# A minibinder for the strand edge of a Lactococcus IrrE-like protein

The exposed edge of a β-sheet poses a mixed chemical problem. Its backbone amides and carbonyls need partners at the proper distance and angle, while the side chains around it form an uneven surface, partly greasy and partly polar. A binder has to pair with the one while fitting the other. Here the edge belonged to an IrrE N-terminal-like domain-containing protein from Lactococcus, and the binder was a 92-residue miniprotein. All structures were computed, and every verdict on binding was a prediction drawn from the modelled interface, with nothing measured.

Target sequence: MKSVQEILQETGCTIIWNHSNAKGLYIKELNCIYLSLDYEELETKSFLYHECGHLLSEDTKAQLKSVELKQERKANDFMIGACIDEVAPDYEDCPYLLTACEIISRFNLPEKLFDDITVAIKNYLVKHNWVS

Starting binder: QPGPPRVVRLRTIGPNKVEVEVYLKENLDEPLDTFIIELPPGLKADLNDEFELSADDWDEIYASADRFGLSLMQGVKALLFARLKREAEAAQ

In the starting model, the binder's third strand ran along the target's edge, with binder I36 and E38 making backbone hydrogen bonds to target W17 and I15. The following binder loop laid P40 against target G12 and C13, and P41 against a target helix. Beside the paired strands, the binder's first helix supplied F68, and its second supplied Q74, K77, F81 and K85. Each candidate was made from the running best and compared with it, beginning with this design.

## The proline loop and its neighbours

The first candidate, P41I/K85M, was far less likely to bind, by the model. Binder P41 had rested on Q5, L8 and Q9 of the target helix, and binder K85 had donated a hydrogen bond to the backbone of target G12. Isoleucine lacks the ring that restrains a proline's backbone, and methionine cannot donate that bond. Either loss could have mattered, but the variant could not be placed reliably on the target, so its contacts were unknown.

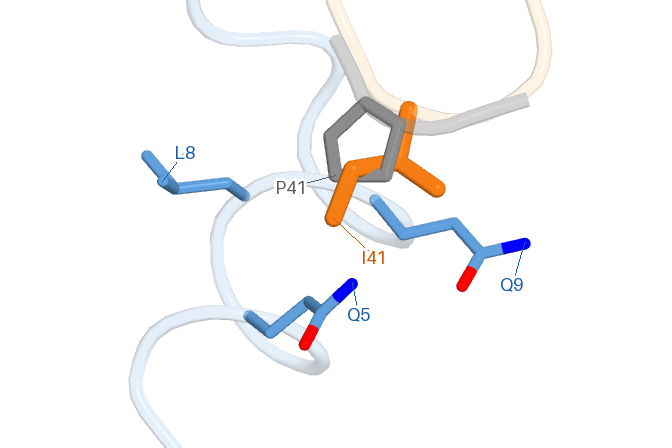
P41I laid onto the earlier pose beside target Q5, L8 and Q9, with the old side chain gray, the new one orange and the target's residues blue. In every panel, a dashed line is a polar contact in that particular model; the discussion ignores those that don't recur across predictions.

With F35D/F68N, the modelled interaction became much weaker. Binder F35, on the pairing strand, had leaned on target N18, while binder F68 had covered target E29 and L30. No dependable complex emerged with small polar groups in their places. Lost packing surface was a reasonable explanation, though its cost could not be divided between the two sites.

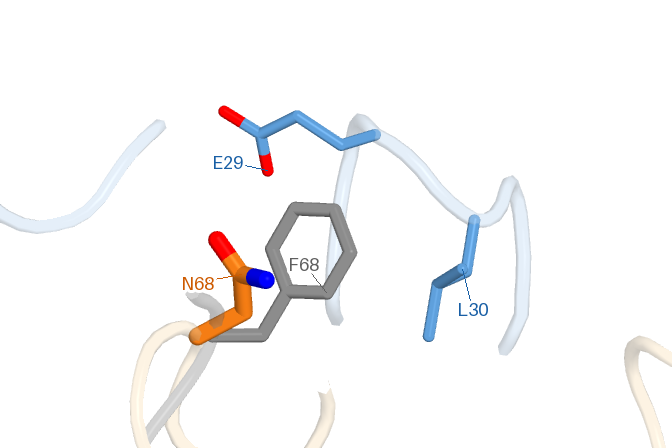
F68N superimposed on the earlier pose, near target E29 and L30.

E38S/P40Y also sharply reduced the predicted likelihood of binding. Besides pairing with target I15, binder E38 had packed against it and hydrogen-bonded to target W17, and binder P40 had sat on target G12 and C13. Serine probably lacked the reach of glutamate, and tyrosine may have been too bulky for the loop, but the model settled on no clear arrangement in which to check either idea.

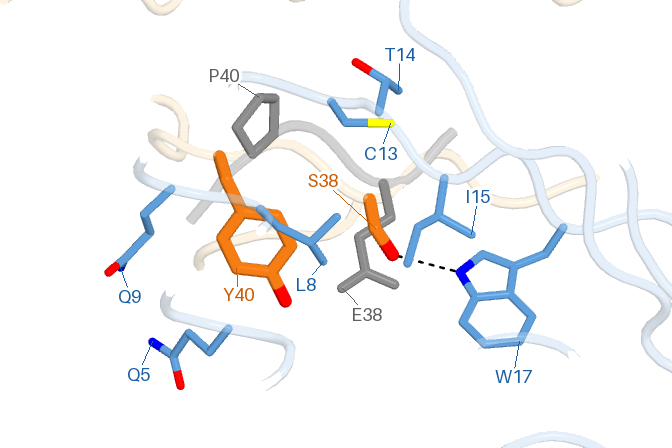
E38S and P40Y among target Q5, L8, Q9, C13, T14, I15 and W17.

Combining L39P with F68Y gave a far weaker modelled interaction, so the starting design remained the running best. Binder L39 had only grazed target T14, but a proline there would remove an amide hydrogen and restrict the backbone just past the paired strand. Tyrosine would add a hydroxyl to the ring that had met target E29 and L30. With the variant's position uncertain, neither replacement could be singled out.

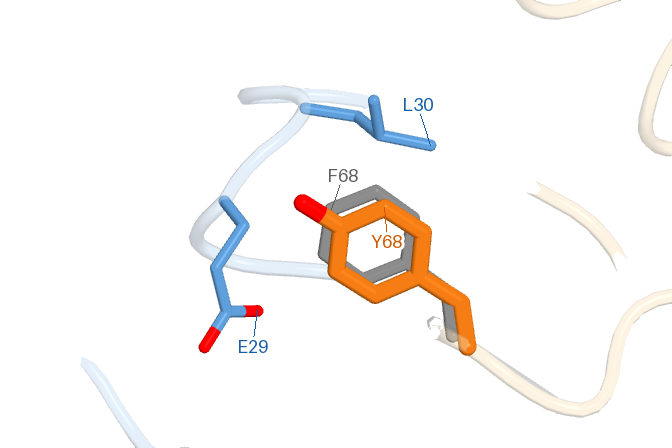
F68Y set on the earlier pose, next to target E29 and L30.

## A strand behind the contact surface

The single replacement L47V made the modelled interaction stronger and was carried forward in the new running best. On the binder's fourth strand, neither leucine nor valine kept up any contact with the target, so the contacts did not explain the result. Valine's β-branched side chain generally suits strands, which made an indirect effect through the binder's own fold conceivable.

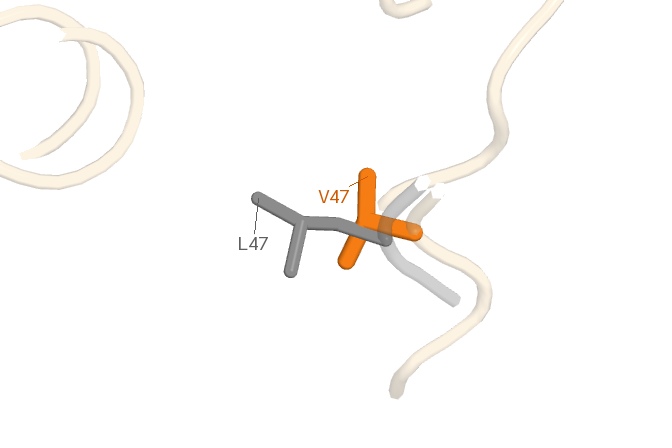
L47V, with no target residue near enough to be drawn.

## The paired strand and the second helix

The I36V/K85R candidate was predicted to be much less likely to bind. Binder I36 had both paired with target W17 and packed against it, and valine would offer one carbon fewer for that packing. Arginine could in principle replace the hydrogen bond from binder K85 to target G12, but its broad, flat end has different geometric needs. Conservative as both replacements looked, together they left no trustworthy bound structure.

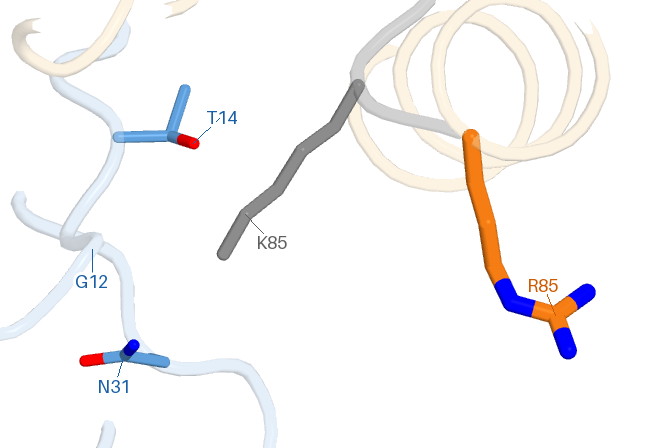
K85R overlaid on the earlier pose, with target G12, T14 and N31.

F35V/A78M weakened the modelled interaction greatly. It removed the binder ring that had lain on target N18 and lengthened binder A78, a second-helix residue that had just brushed target L30 and Y34. The model could not locate this variant with any assurance, leaving lost packing on the strand and crowding under the helix as possible causes.

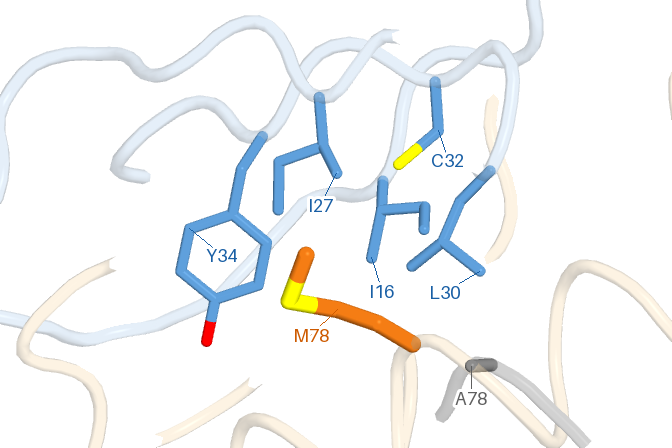
A78M facing target I16, I27, L30, C32 and Y34.

On its own, A78L made binding far less likely in the model. The light contact of binder A78 with target L30 and Y34 might have suggested a hydrophobic pocket waiting to be filled, yet leucine, like the methionine variant, yielded no convincing complex. Both residues are comfortable in helices, so the likelier inference was that this spot had room for only a small side chain.

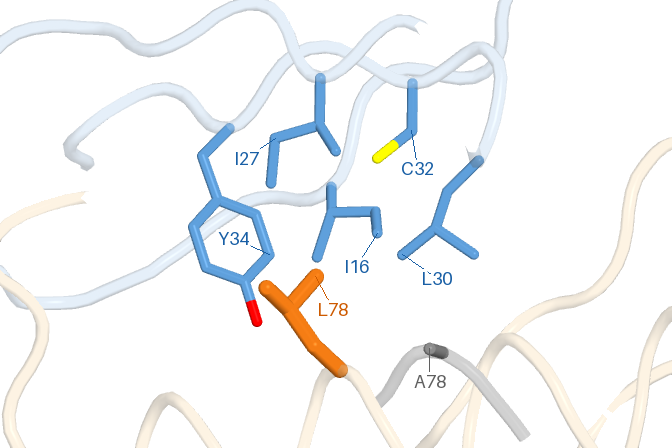
A78L with target I16, I27, L30, C32 and Y34 around it.

For I36Y/K85Q, the modelled interaction was much weaker. This variant did have a defined pose, although a shifted one. Binder Y36 kept the backbone pairing and packing with target W17 and also reached target L37, while binder Q85 hydrogen-bonded to target T14 in place of the G12 backbone. The shift may have cost more across the interface than the added contact returned, but which replacement drove it was unclear.

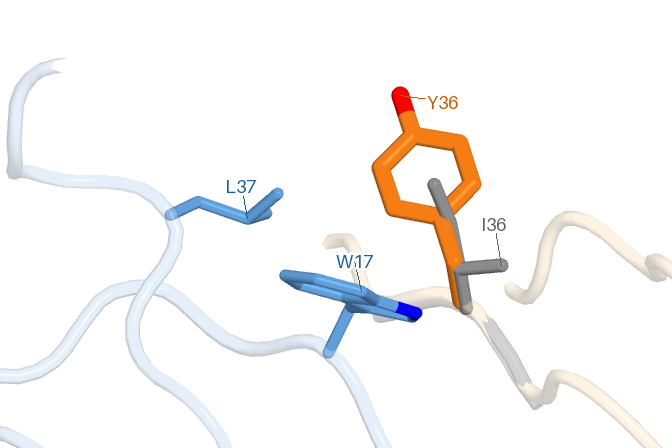
I36Y alongside target W17 and L37.

T34K/E38L left the binder far less likely to bind, by the model, and the L47V design stayed the running best. Binder T34 had made only glancing contact with target H19. Leucine at binder position 38 could still offer backbone groups and a greasy surface to target I15, but no side-chain acceptor for target W17. That missing bond was a plausible cause, although the pose was unresolved and the new lysine might have contributed.

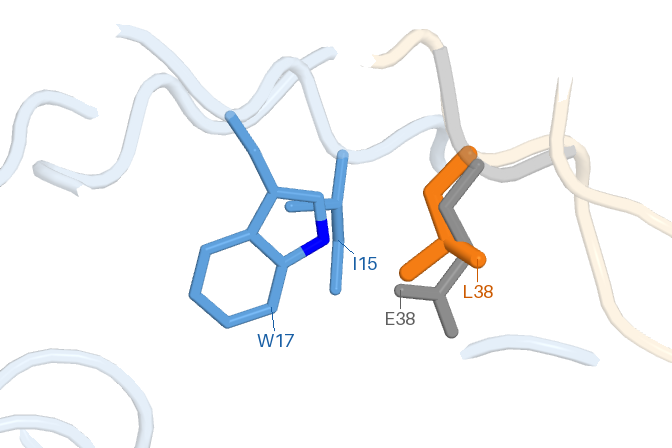
E38L placed on the earlier pose, beside target I15 and W17.

## The helices near target Y34

With S64I/Q74E, the modelled interaction grew stronger, and both replacements joined L47V in the running best. Binder position 64, in the first helix, had no lasting target contact as either serine or isoleucine. Binder Q74 had made a backbone hydrogen bond to target Y34 in the starting model but only skimmed it in the L47V design; E74 made that bond and packed against the tyrosine as well. Elsewhere, binder F68 and L70 gained contact with target I27, and binder K77 with target N18. This suggested that the helical face had settled more closely, though neither replacement could take the credit alone.

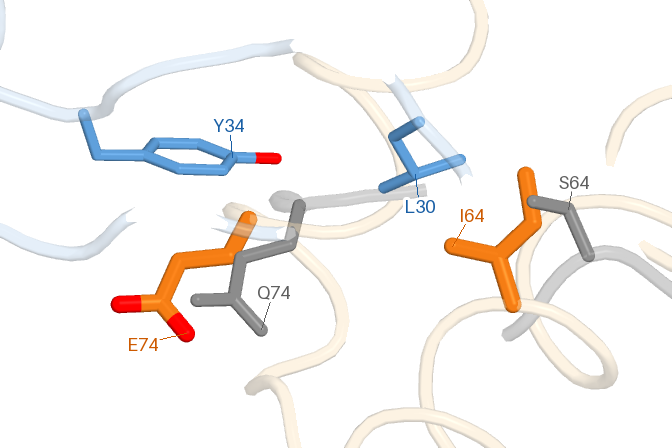
Q74E and S64I, shown with target L30 and Y34.

## Along the loop and the strand edge

P40H produced a large drop in the predicted likelihood of binding. Binder P40 had nestled against target G12 and C13, and with histidine there the model found no reliable fit. Since glycine has no side chain, this patch is largely backbone and invites a close approach. Taken with the earlier tyrosine variant, the result suggested that a larger aromatic ring could not supply proline's compact shape or its restraint on the loop.

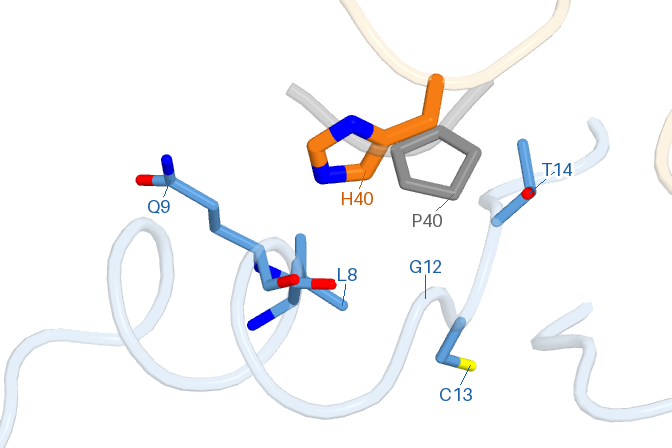
P40H near target L8, Q9, G12, C13 and T14.

One residue along, P41D made the modelled interaction far weaker. The nonpolar ring of binder P41 had lain against target Q5, L8 and Q9, whereas the aspartate variant had no well-defined placement. A carboxylate is costly to strip of water beside a leucine, but the earlier variant carrying hydrophobic isoleucine had also fared badly. Loss of proline's shape and rigidity was an explanation that fitted both.

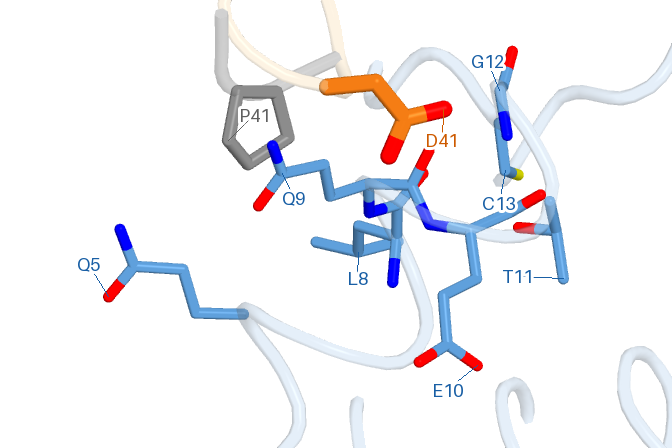
P41D mapped onto the earlier pose, with target Q5 and the stretch from L8 to C13.

The model rated T34D/F35I much less likely to bind. Binder T34 had scarcely met target H19 and binder F35 had covered target N18, but no contacts could be trusted after the change. Isoleucine is hydrophobic and favors strands, yet lacks a flat face to lay against an asparagine. Aspartate is a poor strand former, however, so either replacement might have been responsible.

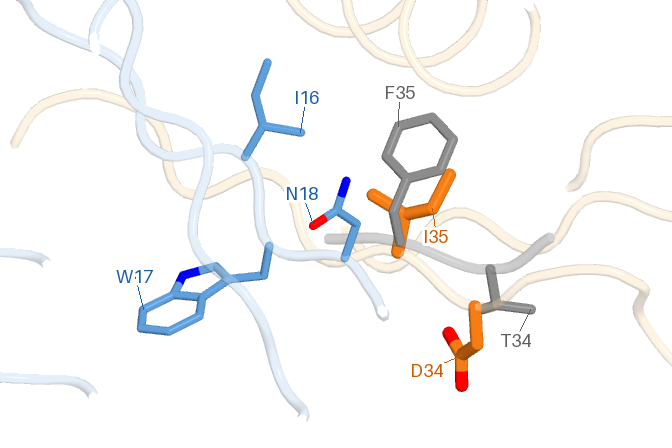
F35I and T34D opposite target I16, W17 and N18.

E38D weakened the modelled interaction by a wide margin, leaving L47V/S64I/Q74E as the running best. Binder E38 had paired with target I15, packed on it and hydrogen-bonded to target W17. Aspartate kept the charge and was just one methylene shorter, yet gave no credible bound pose. Alongside the serine and leucine variants, this implied a need for both length and a hydrogen-bond acceptor.

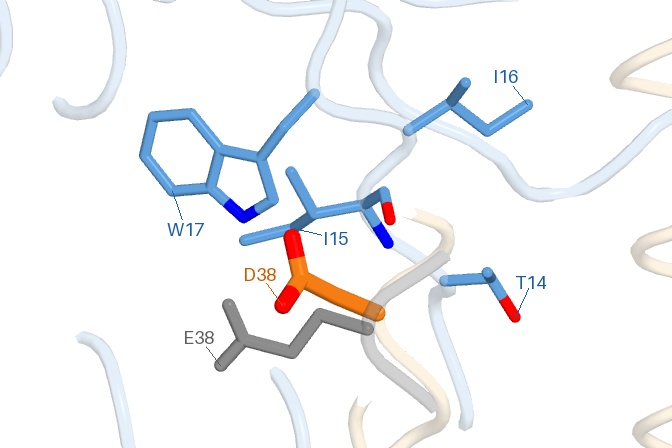
E38D laid over the earlier pose, with target T14, I15, I16 and W17.

## Side chains over the target's sheet

The E74G/F81A candidate had a far stronger modelled interaction and became the running best. Binder G74 gave up the packing on target Y34 but kept the backbone hydrogen bond, which required no binder side chain. Binder F81 had spread over target T14, I16, L30 and C32, whereas A81 touched only I16. Meanwhile, binder K85 gained packing against target G12.

The contacts alone did not account for so large a gain. One reading, consistent with the results at binder position 78, was that the second helix sat better with little bulk facing the target. Because the replacements came together, the benefit could not be assigned to either one.

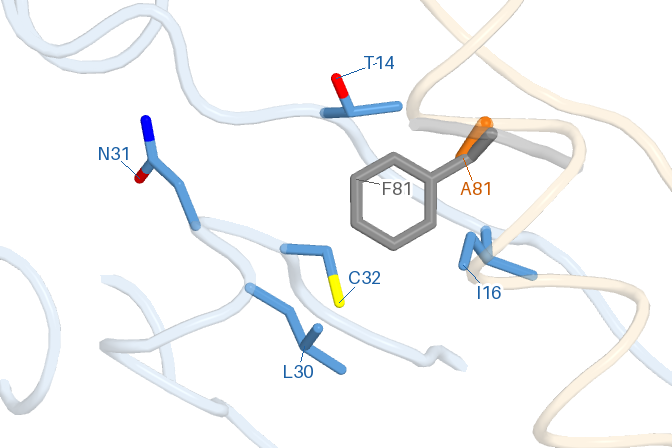
F81A against target T14, I16, L30, N31 and C32.

With F35K, binding became far less likely by the model, and the replacement was not kept. The ring of binder F35 had rested on target N18, and the lysine variant could not be positioned with confidence. This candidate isolated position 35, where aspartate, valine and isoleucine had each come with a second change. All four outcomes were compatible with a need for a broad aromatic side chain, whether to cover target N18 or to support the binder's own strand.

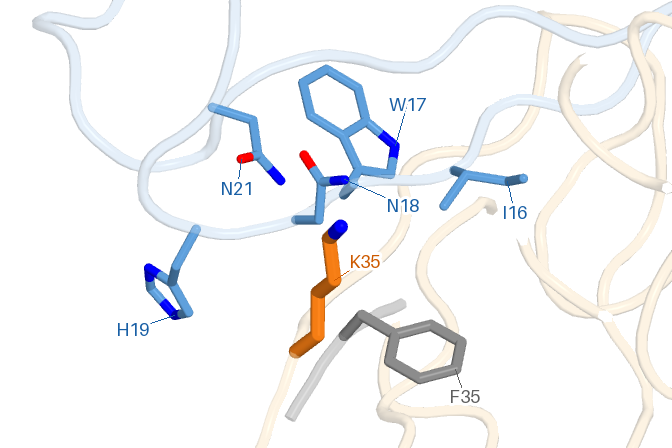
F35K superimposed on the earlier pose, near target I16, W17, N18, H19 and N21.

## The whole interface

The best design overall differed from the start by L47V/S64I/Q74G/F81A, with position 74 having passed through glutamate. Its interface was predicted with confidence, and its modelled interaction was far stronger than that of the starting design.

Final binder: QPGPPRVVRLRTIGPNKVEVEVYLKENLDEPLDTFIIELPPGLKADVNDEFELSADDWDEIYAIADRFGLSLMGGVKALLAARLKREAEAAQ

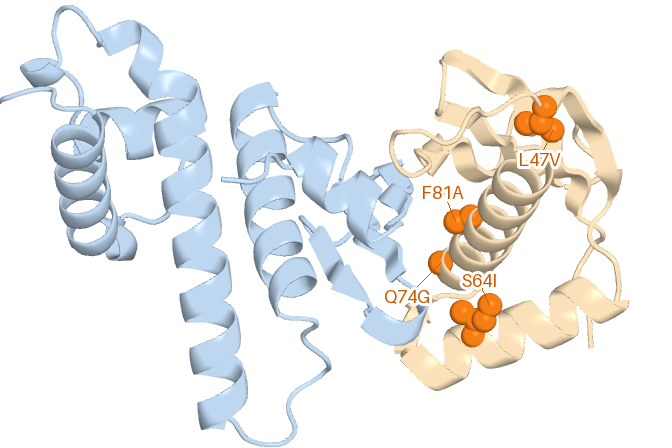
The whole final complex, with the target pale blue, the binder pale orange and the side chains that differ from the start as orange spheres.

The predictions favored a binder that paired its backbone with target W17 and I15 through positions 36 and 38, with closely fitted side chains on either side. Single replacements gave the clearest support for phenylalanine at binder position 35 over target N18, glutamate at 38 reaching target W17, and prolines at 40 and 41 against the target's loop and helix. Binder I36, F68 and K85 also carried the interface, the first two by hydrophobic packing and the lysine by bonding to the backbone of target G12, although each was only ever replaced together with another residue. Binder L70 and K77 added packing but were never varied.

On the binder's second helix, the predictions favored small residues facing target I16 and Y34: alanine at 78, and the combination of glycine at 74 with alanine at 81. Away from direct contact, they favored valine at 47, while isoleucine at 64 was retained without separate evidence. By the model, the things to avoid were added bulk at binder position 78, loss of either loop proline, a shorter or nonpolar side chain at 38, and loss of the aromatic ring at 35.